Editing a minibinder against a Bacillales DksA C4-type domain-containing protein

Target sequence, possibly one domain of the protein: MDMNTNEIYSELRKTKQELLQRLEDHNGSPLVKPYILGELKDIESALNKLEKGTFGTCEISGEILPQDLLALIPILKSVEDCQTIRYFFRKT

Starting minibinder, 66 residues: PPPLSEEERELIAAQAKAIVENGGLSSKRFPVEYEGKEEIYSAAIIFSFIKAHPKAFEEAVKEQQQ

Predicted structure:
């Protein structure tokens, strides 16, 4: 099933704005701030990949990443990241 | 990666509880209760915690499943 890259682009831009607001609000746990900053950096990388046409491929091997995982976490970068998340995905 | 603080371990446990209650990391957003407050965490933020502390997260999930 093909991903809708226009929807993903729109969702990433929306998420970026929400995270920037969360940083400005100062109401959340300070423990989360480094992870928010990391996600913002990864969002910029994913947006760049969408613009270049390389979104959804492993940075290391060029292999196509699982679309079901990218629908949940569009900032995934590698097969190894996907293997890590799949471990926790199936813990039901 | 830096050593885990007690607060970080508790936050990881709270995230693990949310994952187990959902039946896996299969949603975009998770309600996470920490220090009596509920906040919505994205799957991406939870994944960032998993990448930073994979063993601690795995152990926390196992403890929630007991």
């Amino acid at each position: 099933m093909d991903m809708n890259t226009n929807e993903i682009y729109s969702e990433l831009r929306k998420t970026k704005q929400e995270l920037l607001q969360r940083l400005e609000d100062h109401n959340g746990s300070p423990l989360v701030k480094p992870y928010i900053l990391g996600e913002l950096k990864d969002i910029e990388s994913a947006l760049n990949k969408l613009e270049k046409g390389t979104f959804g491929t492993c940075e290391i091997s060029g292999e196509i990443l699982p679309q079901d995982l990218l629908a949940l976490i569009p900032i995934l970068k590698s097969v190894e990241d996907c293997q890590t998340i799949r471990y926790f995905f199936r813990k039901t | 990666p830096p050593p885990l603080s007690e607060e970080e371990r508790e936050l990881i446990a709270a995230q693990a509880k949310a994952i187990v209650e959902n039946g896996g990391l299969s949603s975009k957003r998770f309600p996470v209760e920490y220090e009596g407050k509920e906040e919505i965490y994205s799957a991406a933020i939870i994944f960032s915690f998993i990448k930073a502390h994979p063993k601690a997260f795995e152990e926390a999930v196992k403890e929630q499943q007991q």

The site is largely helical. The binder's second helix lies across it, meeting target V32, Y35 and E39 on one side and target I73, I75, L76, D81, T84 and I85 on the other. A binder loop and the third helix gather around target Y87, F88 and F89, while the second strand reaches target R22. Every structure and binding effect described here is a computational prediction, not a measurement.

Each candidate is made from the incumbent, the best design so far, and compared with it.

1. The edit E58->F replaces a third-helix glutamate that rests against target Y87 and hydrogen-bonds to it. In this binder, the edit is predicted to leave binding essentially unaltered. The phenylalanine keeps the Y87 contact without the hydrogen bond, suggesting that packing serves about as well here. The starting design remains the incumbent.

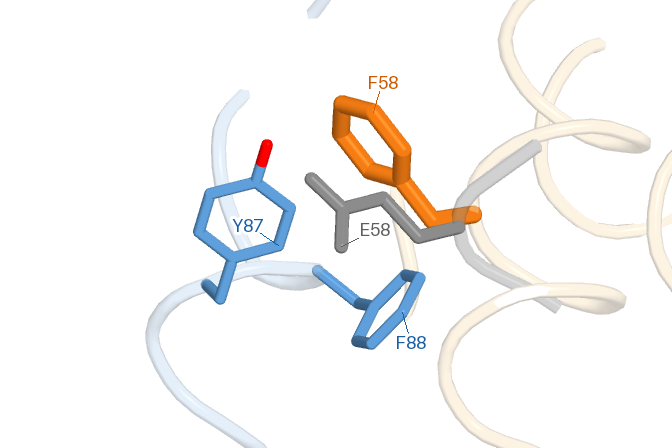
E58->F beside target Y87 and F88, with the old side chain gray, the new one orange and target residues blue. Only one of the repeated predictions is pictured each time, with dashes for its possible hydrogen bonds; only those that persist from model to model count as bonds in the text.

2. This candidate combines Y34->Q, I45->W and Q65->V. Binder I45, in the second helix, sits against target V32; first-strand Y34 and third-helix Q65 only graze target L31 and K91, respectively. Upon these edits, the complex is predicted to form less readily. The tryptophan spreads across target L19, V32, Y35, I36 and E39, but binder S42 and A44 lose their hold on target E39, and V65 makes no lasting contact. The large ring may crowd its neighbors, though its effect is not isolated.

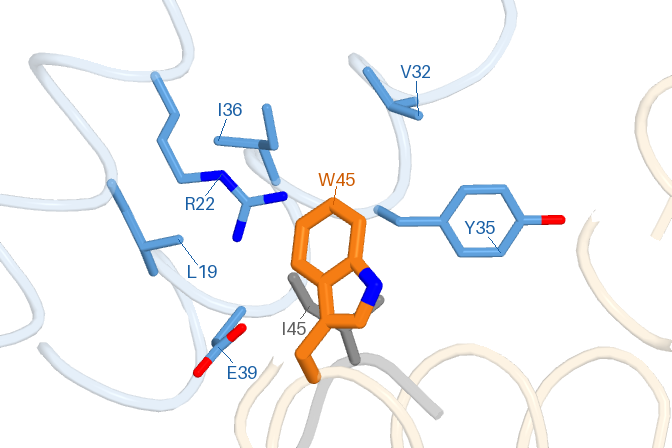
I45->W among target L19, V32, Y35, I36 and E39.

3. A44->S adds a hydroxyl to a second-helix residue tucked against target E39 and I75. Under this edit, predicted binding is about the same. Serine keeps both partners, while binder F47 picks up target I73 and binder S42 loses its hydrogen bond to target E39. There appears to be room for a small polar group, but little reward.

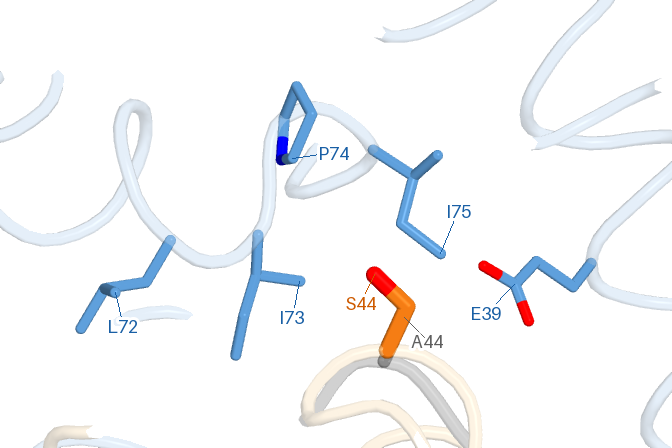
A44->S near target E39, I73 and I75.

4. The edits are I45->L, E58->I and Q65->L, at residues that respectively touch target V32, hydrogen-bond to target Y87 and brush target K91. Modeled together, they appear to enhance binding greatly, and all three pass into the new incumbent. L45 reaches target Y35 and I36 as well as V32, I58 lies against target Y87 and F88, and L65 meets target T92. Binder E8 also gains a hydrogen bond to target Y35. Broader hydrophobic coverage from moderately sized side chains is a plausible reason, but no single edit can take the credit.

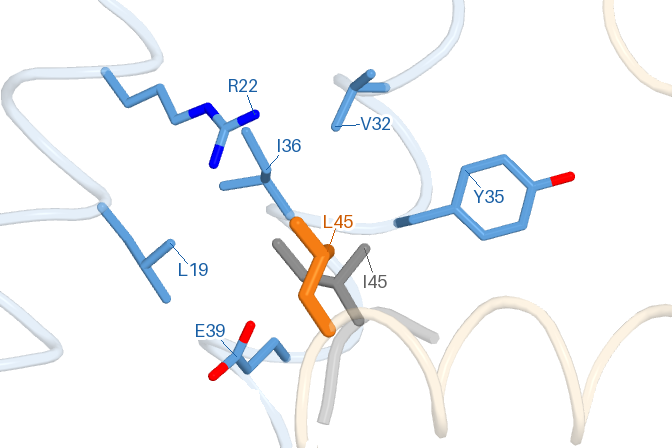
I45->L with target V32, Y35 and I36.

5. Next come S26->L, F49->Y and H53->V. Binder loop residue S26 touches target F89, second-helix F49 contacts target V32 and Y35, and loop residue H53 leans on and hydrogen-bonds to that same tyrosine. In this binder, the combination sharply reduces predicted binding. The candidate cannot be placed reliably on the target, so there are no new contacts to interpret. Disturbing the partners of target Y35 may contribute.

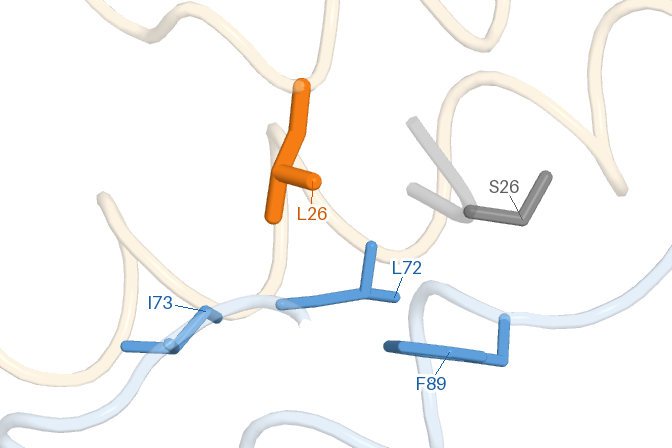
S26->L near target L72, I73 and F89, with the variant laid onto the earlier design's pose.

6. This candidate carries E8->D, Y34->T and L45->G. First-helix E8 hydrogen-bonds to target Y35, binder Y34 rests on target L31, and binder L45 covers target V32, Y35 and I36. With these edits, the complex is expected to form far less readily. D8 only skims target L31 and Y35, T34 has no steady partner, and G45 scarcely reaches target E39. All three edits remove side-chain bulk, and glycine also tends to destabilize helices, so the loss may have several sources.

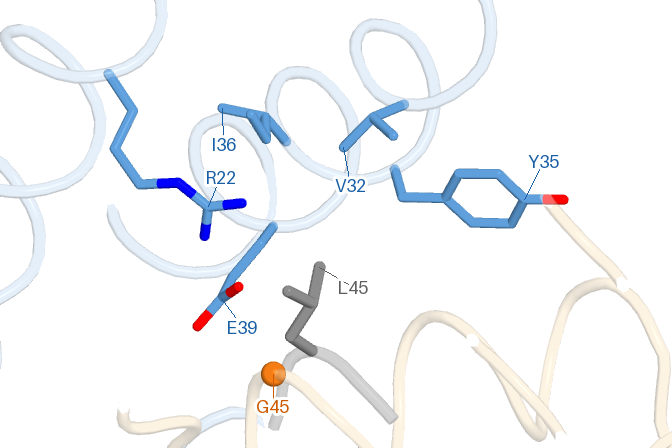
L45->G opposite target V32, Y35, I36 and E39.

7. E8->Y changes the binder residue bonded to target Y35, while F47->T and I50->W change the second helix. There, F47 nestles among target I73, L76, D81 and I85, and I50 touches target F88. Under these edits, computed binding is worse. Y8 keeps the hydrogen bond and W50 adds target T84, but T47 retains only target I85, and binder L25 loses its backbone hydrogen bond to target F88. Removing the phenyl ring probably outweighs the additions, although the bulky tryptophan could also be responsible.

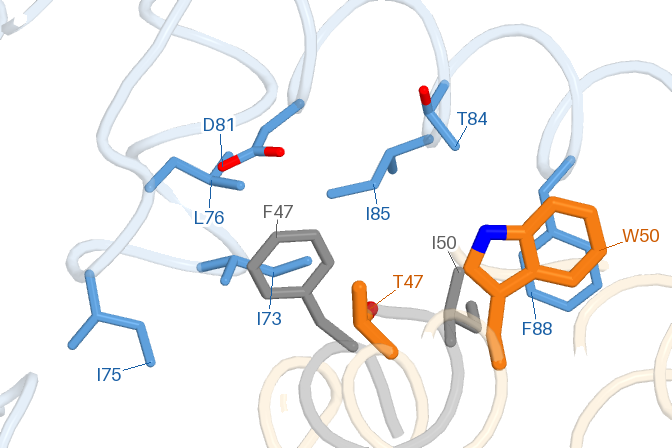
F47->T and I50->W among target I73, L76, D81, T84, I85 and F88.

8. A44->S returns on the present incumbent, where the alanine still touches target E39 and I75. Modeled in this setting, it appears to leave binding largely unaffected and is not kept. Serine again preserves the local contacts, supporting the idea that it fits without adding much. Elsewhere, binder E8 and K28 lose their polar links to target Y35 and E11, with no evident net cost.

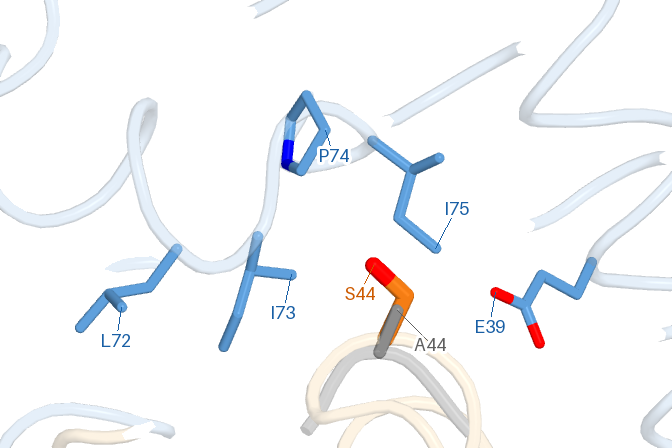
A44->S beside target E39 and the stretch from L72 to I75.

9. F49->Y, on its own, adds a hydroxyl to the ring lying against target V32 and Y35. In this binder, the edit is predicted to reduce binding. The new ring keeps target Y35 but loses V32, and binder E8 gives up its hydrogen bond. A polar tip may suit this hydrophobic patch poorly. The penalty is smaller than in candidate 5, suggesting that at least one other edit there also mattered.

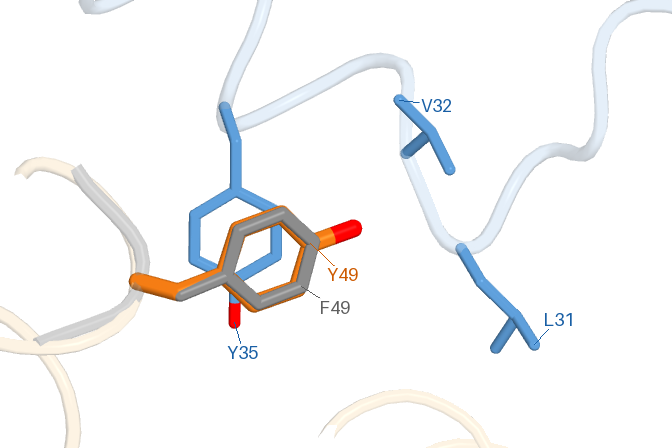
F49->Y with target L31, V32 and Y35.

10. S27->K puts a positive charge at a binder loop position that just grazes target L72. Upon this edit, the complex is predicted to form more readily, and K27 joins the incumbent. The lysine itself still hardly touches L72. Nearby, however, binder R29 gains a salt bridge to target E11 and a hydrogen bond to target T15, and binder E39 settles against target R22. The first helix loosens from target L31 and Y35. The benefit seems indirect, perhaps through a shifted loop or attraction to the target's acidic surface.

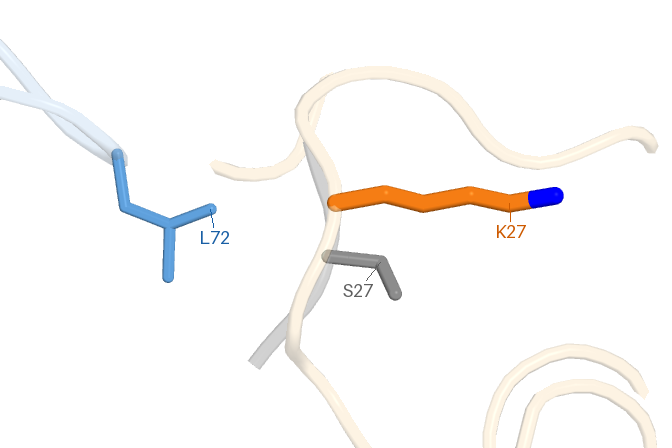
S27->K beside target L72.

11. F49->I replaces the binder ring, now resting on target Y35, with a branched aliphatic side chain. Under this edit, predicted binding is far worse. Isoleucine still touches Y35, but binder R29 and S42 lose their hydrogen bonds to target T15 and E39. Together with the tyrosine result, this suggests that the position prefers a flat, wholly nonpolar ring.

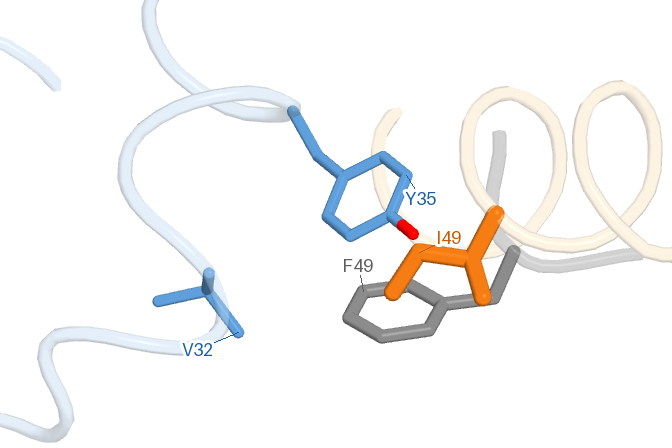
F49->I near target V32 and Y35.

12. E39->L removes a charge from the binder's second strand, where the glutamate forms a salt bridge with target R22 but also lies near the like-charged target D25. As modeled, the edit appears to impair binding. Leucine only brushes target R22 and G28, and binder R29 loses target E11 and T15. The salt bridge is probably worth more than relief from the neighboring repulsion.

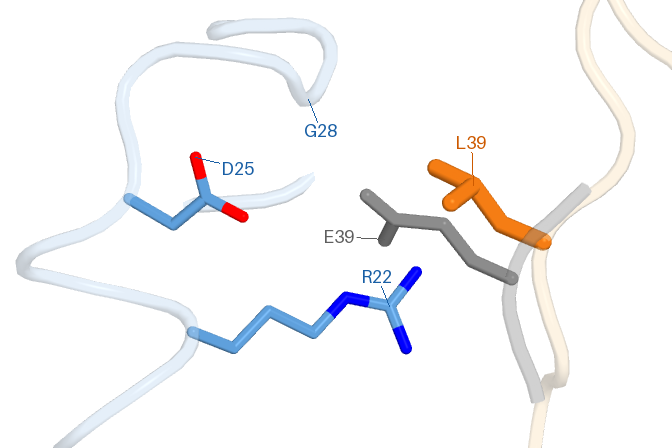
Binder E39->L with target R22, D25 and G28.

13. L25->Y enlarges a binder loop residue that lies against target F88 and F89. In this binder, the edit greatly reduces predicted binding. Tyrosine contacts target L69 and F89 and makes a backbone hydrogen bond with the latter, but leaves F88. Across the interface, binder R29 loses target E11 and T15. Accommodating the ring may shift the whole binder, at a cost its new contacts do not repay.

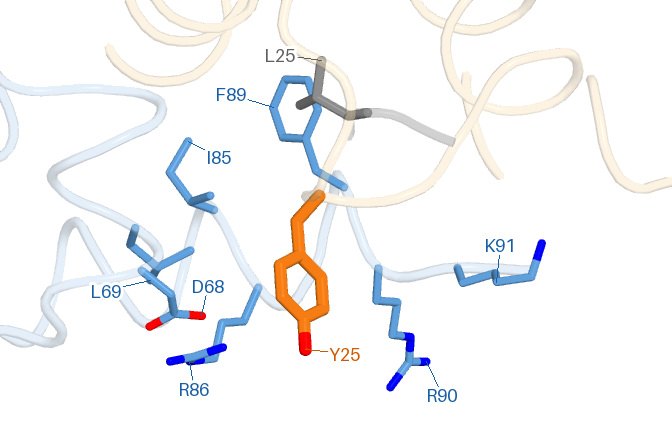
L25->Y among target L69, I85, F89 and R90.

14. This candidate combines L11->A, R29->Q and L45->P. First-helix L11 lightly touches target L31 and V32. First-strand R29 pairs with target E11 and E18 and hydrogen-bonds to T15, while binder L45 contacts target Y35 and I36. Upon these edits, the complex is expected to form far less readily. No dependable bound arrangement emerges. Proline could distort the second helix and glutamine cannot form salt bridges, but the contributions cannot be separated.

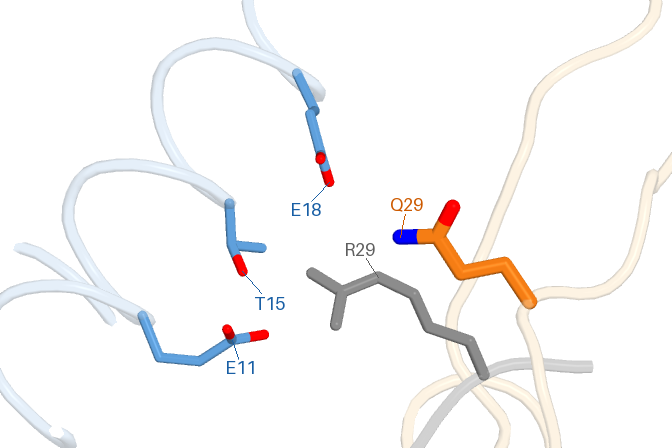
R29->Q near target E11, T15 and E18, with the variant laid onto the earlier design's pose.

15. A44->R puts a long, charged side chain where the binder's alanine touches target I75. Under this edit, computed binding is worse. The arginine keeps I75 and forms salt bridges with target E11 and E39, also contacting T15. Meanwhile, binder R29 loses target E11 and T15. The new arginine appears to compete for partners that were already engaged, something the much shorter serine could not do.

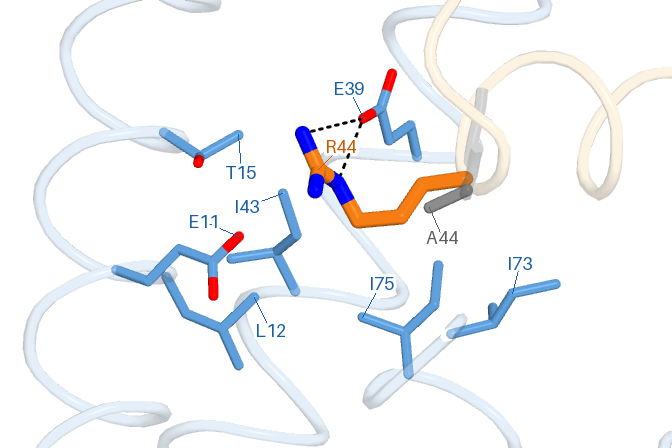
A44->R among target E11, T15, E39 and I75.

16. L25->K brings a charge to the binder loop position resting on target F88 and F89. When modeled, it appears to weaken binding. Lysine makes only glancing contact with target F89 and R90, and binder I58 loses target K91. Given the tyrosine result as well, this aromatic patch seems to prefer a compact, nonpolar partner.

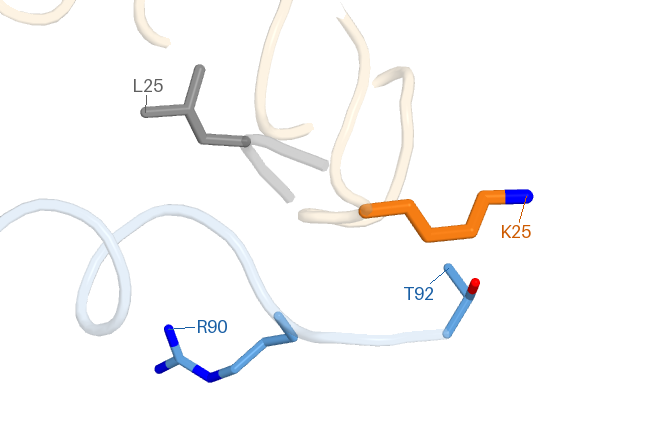
L25->K near target R90 and T92, with the old binder laid onto the new pose.

17. The edits are R29->K, E39->L and A44->S. Binder R29 engages target E11, T15 and E18, binder E39 pairs with target R22, and binder A44 touches target I75. In this binder, the combination is predicted to reduce binding. K29 finds no steady partner and L39 scarcely reaches target R22, while S44 contacts target E39 and I75. Lysine may not reproduce arginine's reach and hydrogen bonding, but E39->L alone was already unfavorable and disturbed R29, so it could account for the result.

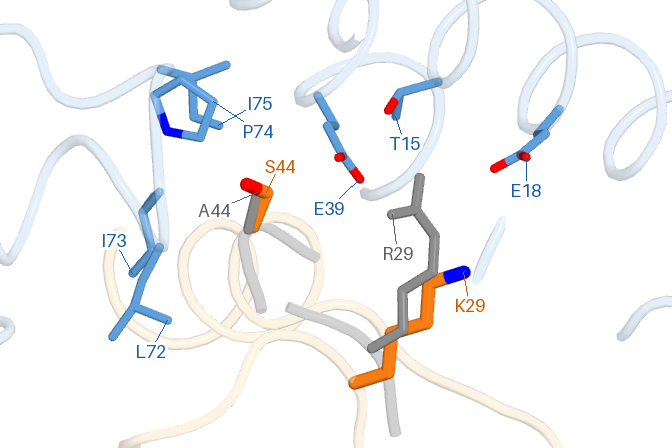
A44->S and R29->K with target T15, E18, E39 and I75.

The best design overall is candidate 10, which carries S27->K, I45->L, E58->I and Q65->L. Its interface is confidently modeled, and it is predicted to bind far better than the start.

Final sequence: PPPLSEEERELIAAQAKAIVENGGLSKKRFPVEYEGKEEIYSAALIFSFIKAHPKAFIEAVKEQLQ

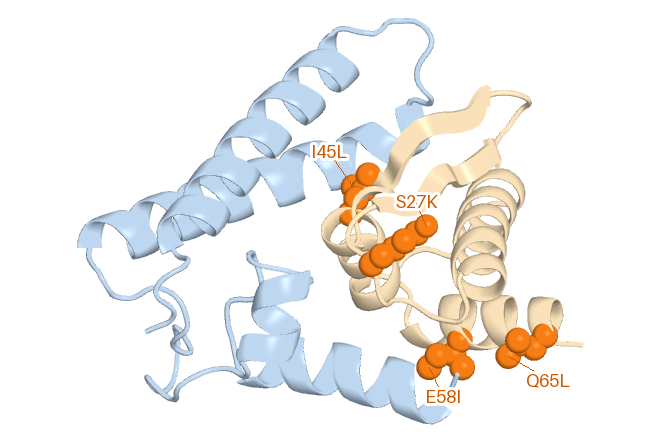
The whole final complex, with the target pale blue, the binder pale orange and side chains that differ from the start as orange spheres.

Against this target, the predictions favor a closely fitted hydrophobic center. On the binder's second helix, that means leucine at 45 against target Y35 and I36, phenylalanine at 49 against target Y35, and phenylalanine at 47 among target I73, L76 and I85. Around target F88, they favor leucine at binder position 25 and nonpolar support from binder I50, F57, I58 and V61. The preferences at 45 and 47, and the benefit of I58 and L65, rest on combined edits and are less certain.

At the polar edge, the predictions favor complementary charges: binder R29 facing target E11 and E18, binder E39 facing target R22, and a lysine at 27 that seems to help indirectly. Binder position 44 is best kept small, as alanine or serine. They disfavor tyrosine or lysine at 25, tyrosine or isoleucine at 49, leucine at 39, arginine at 44, and probably glycine, proline or tryptophan at 45. Side chains that gain contacts by displacing their neighbors' interactions tend to lower predicted binding.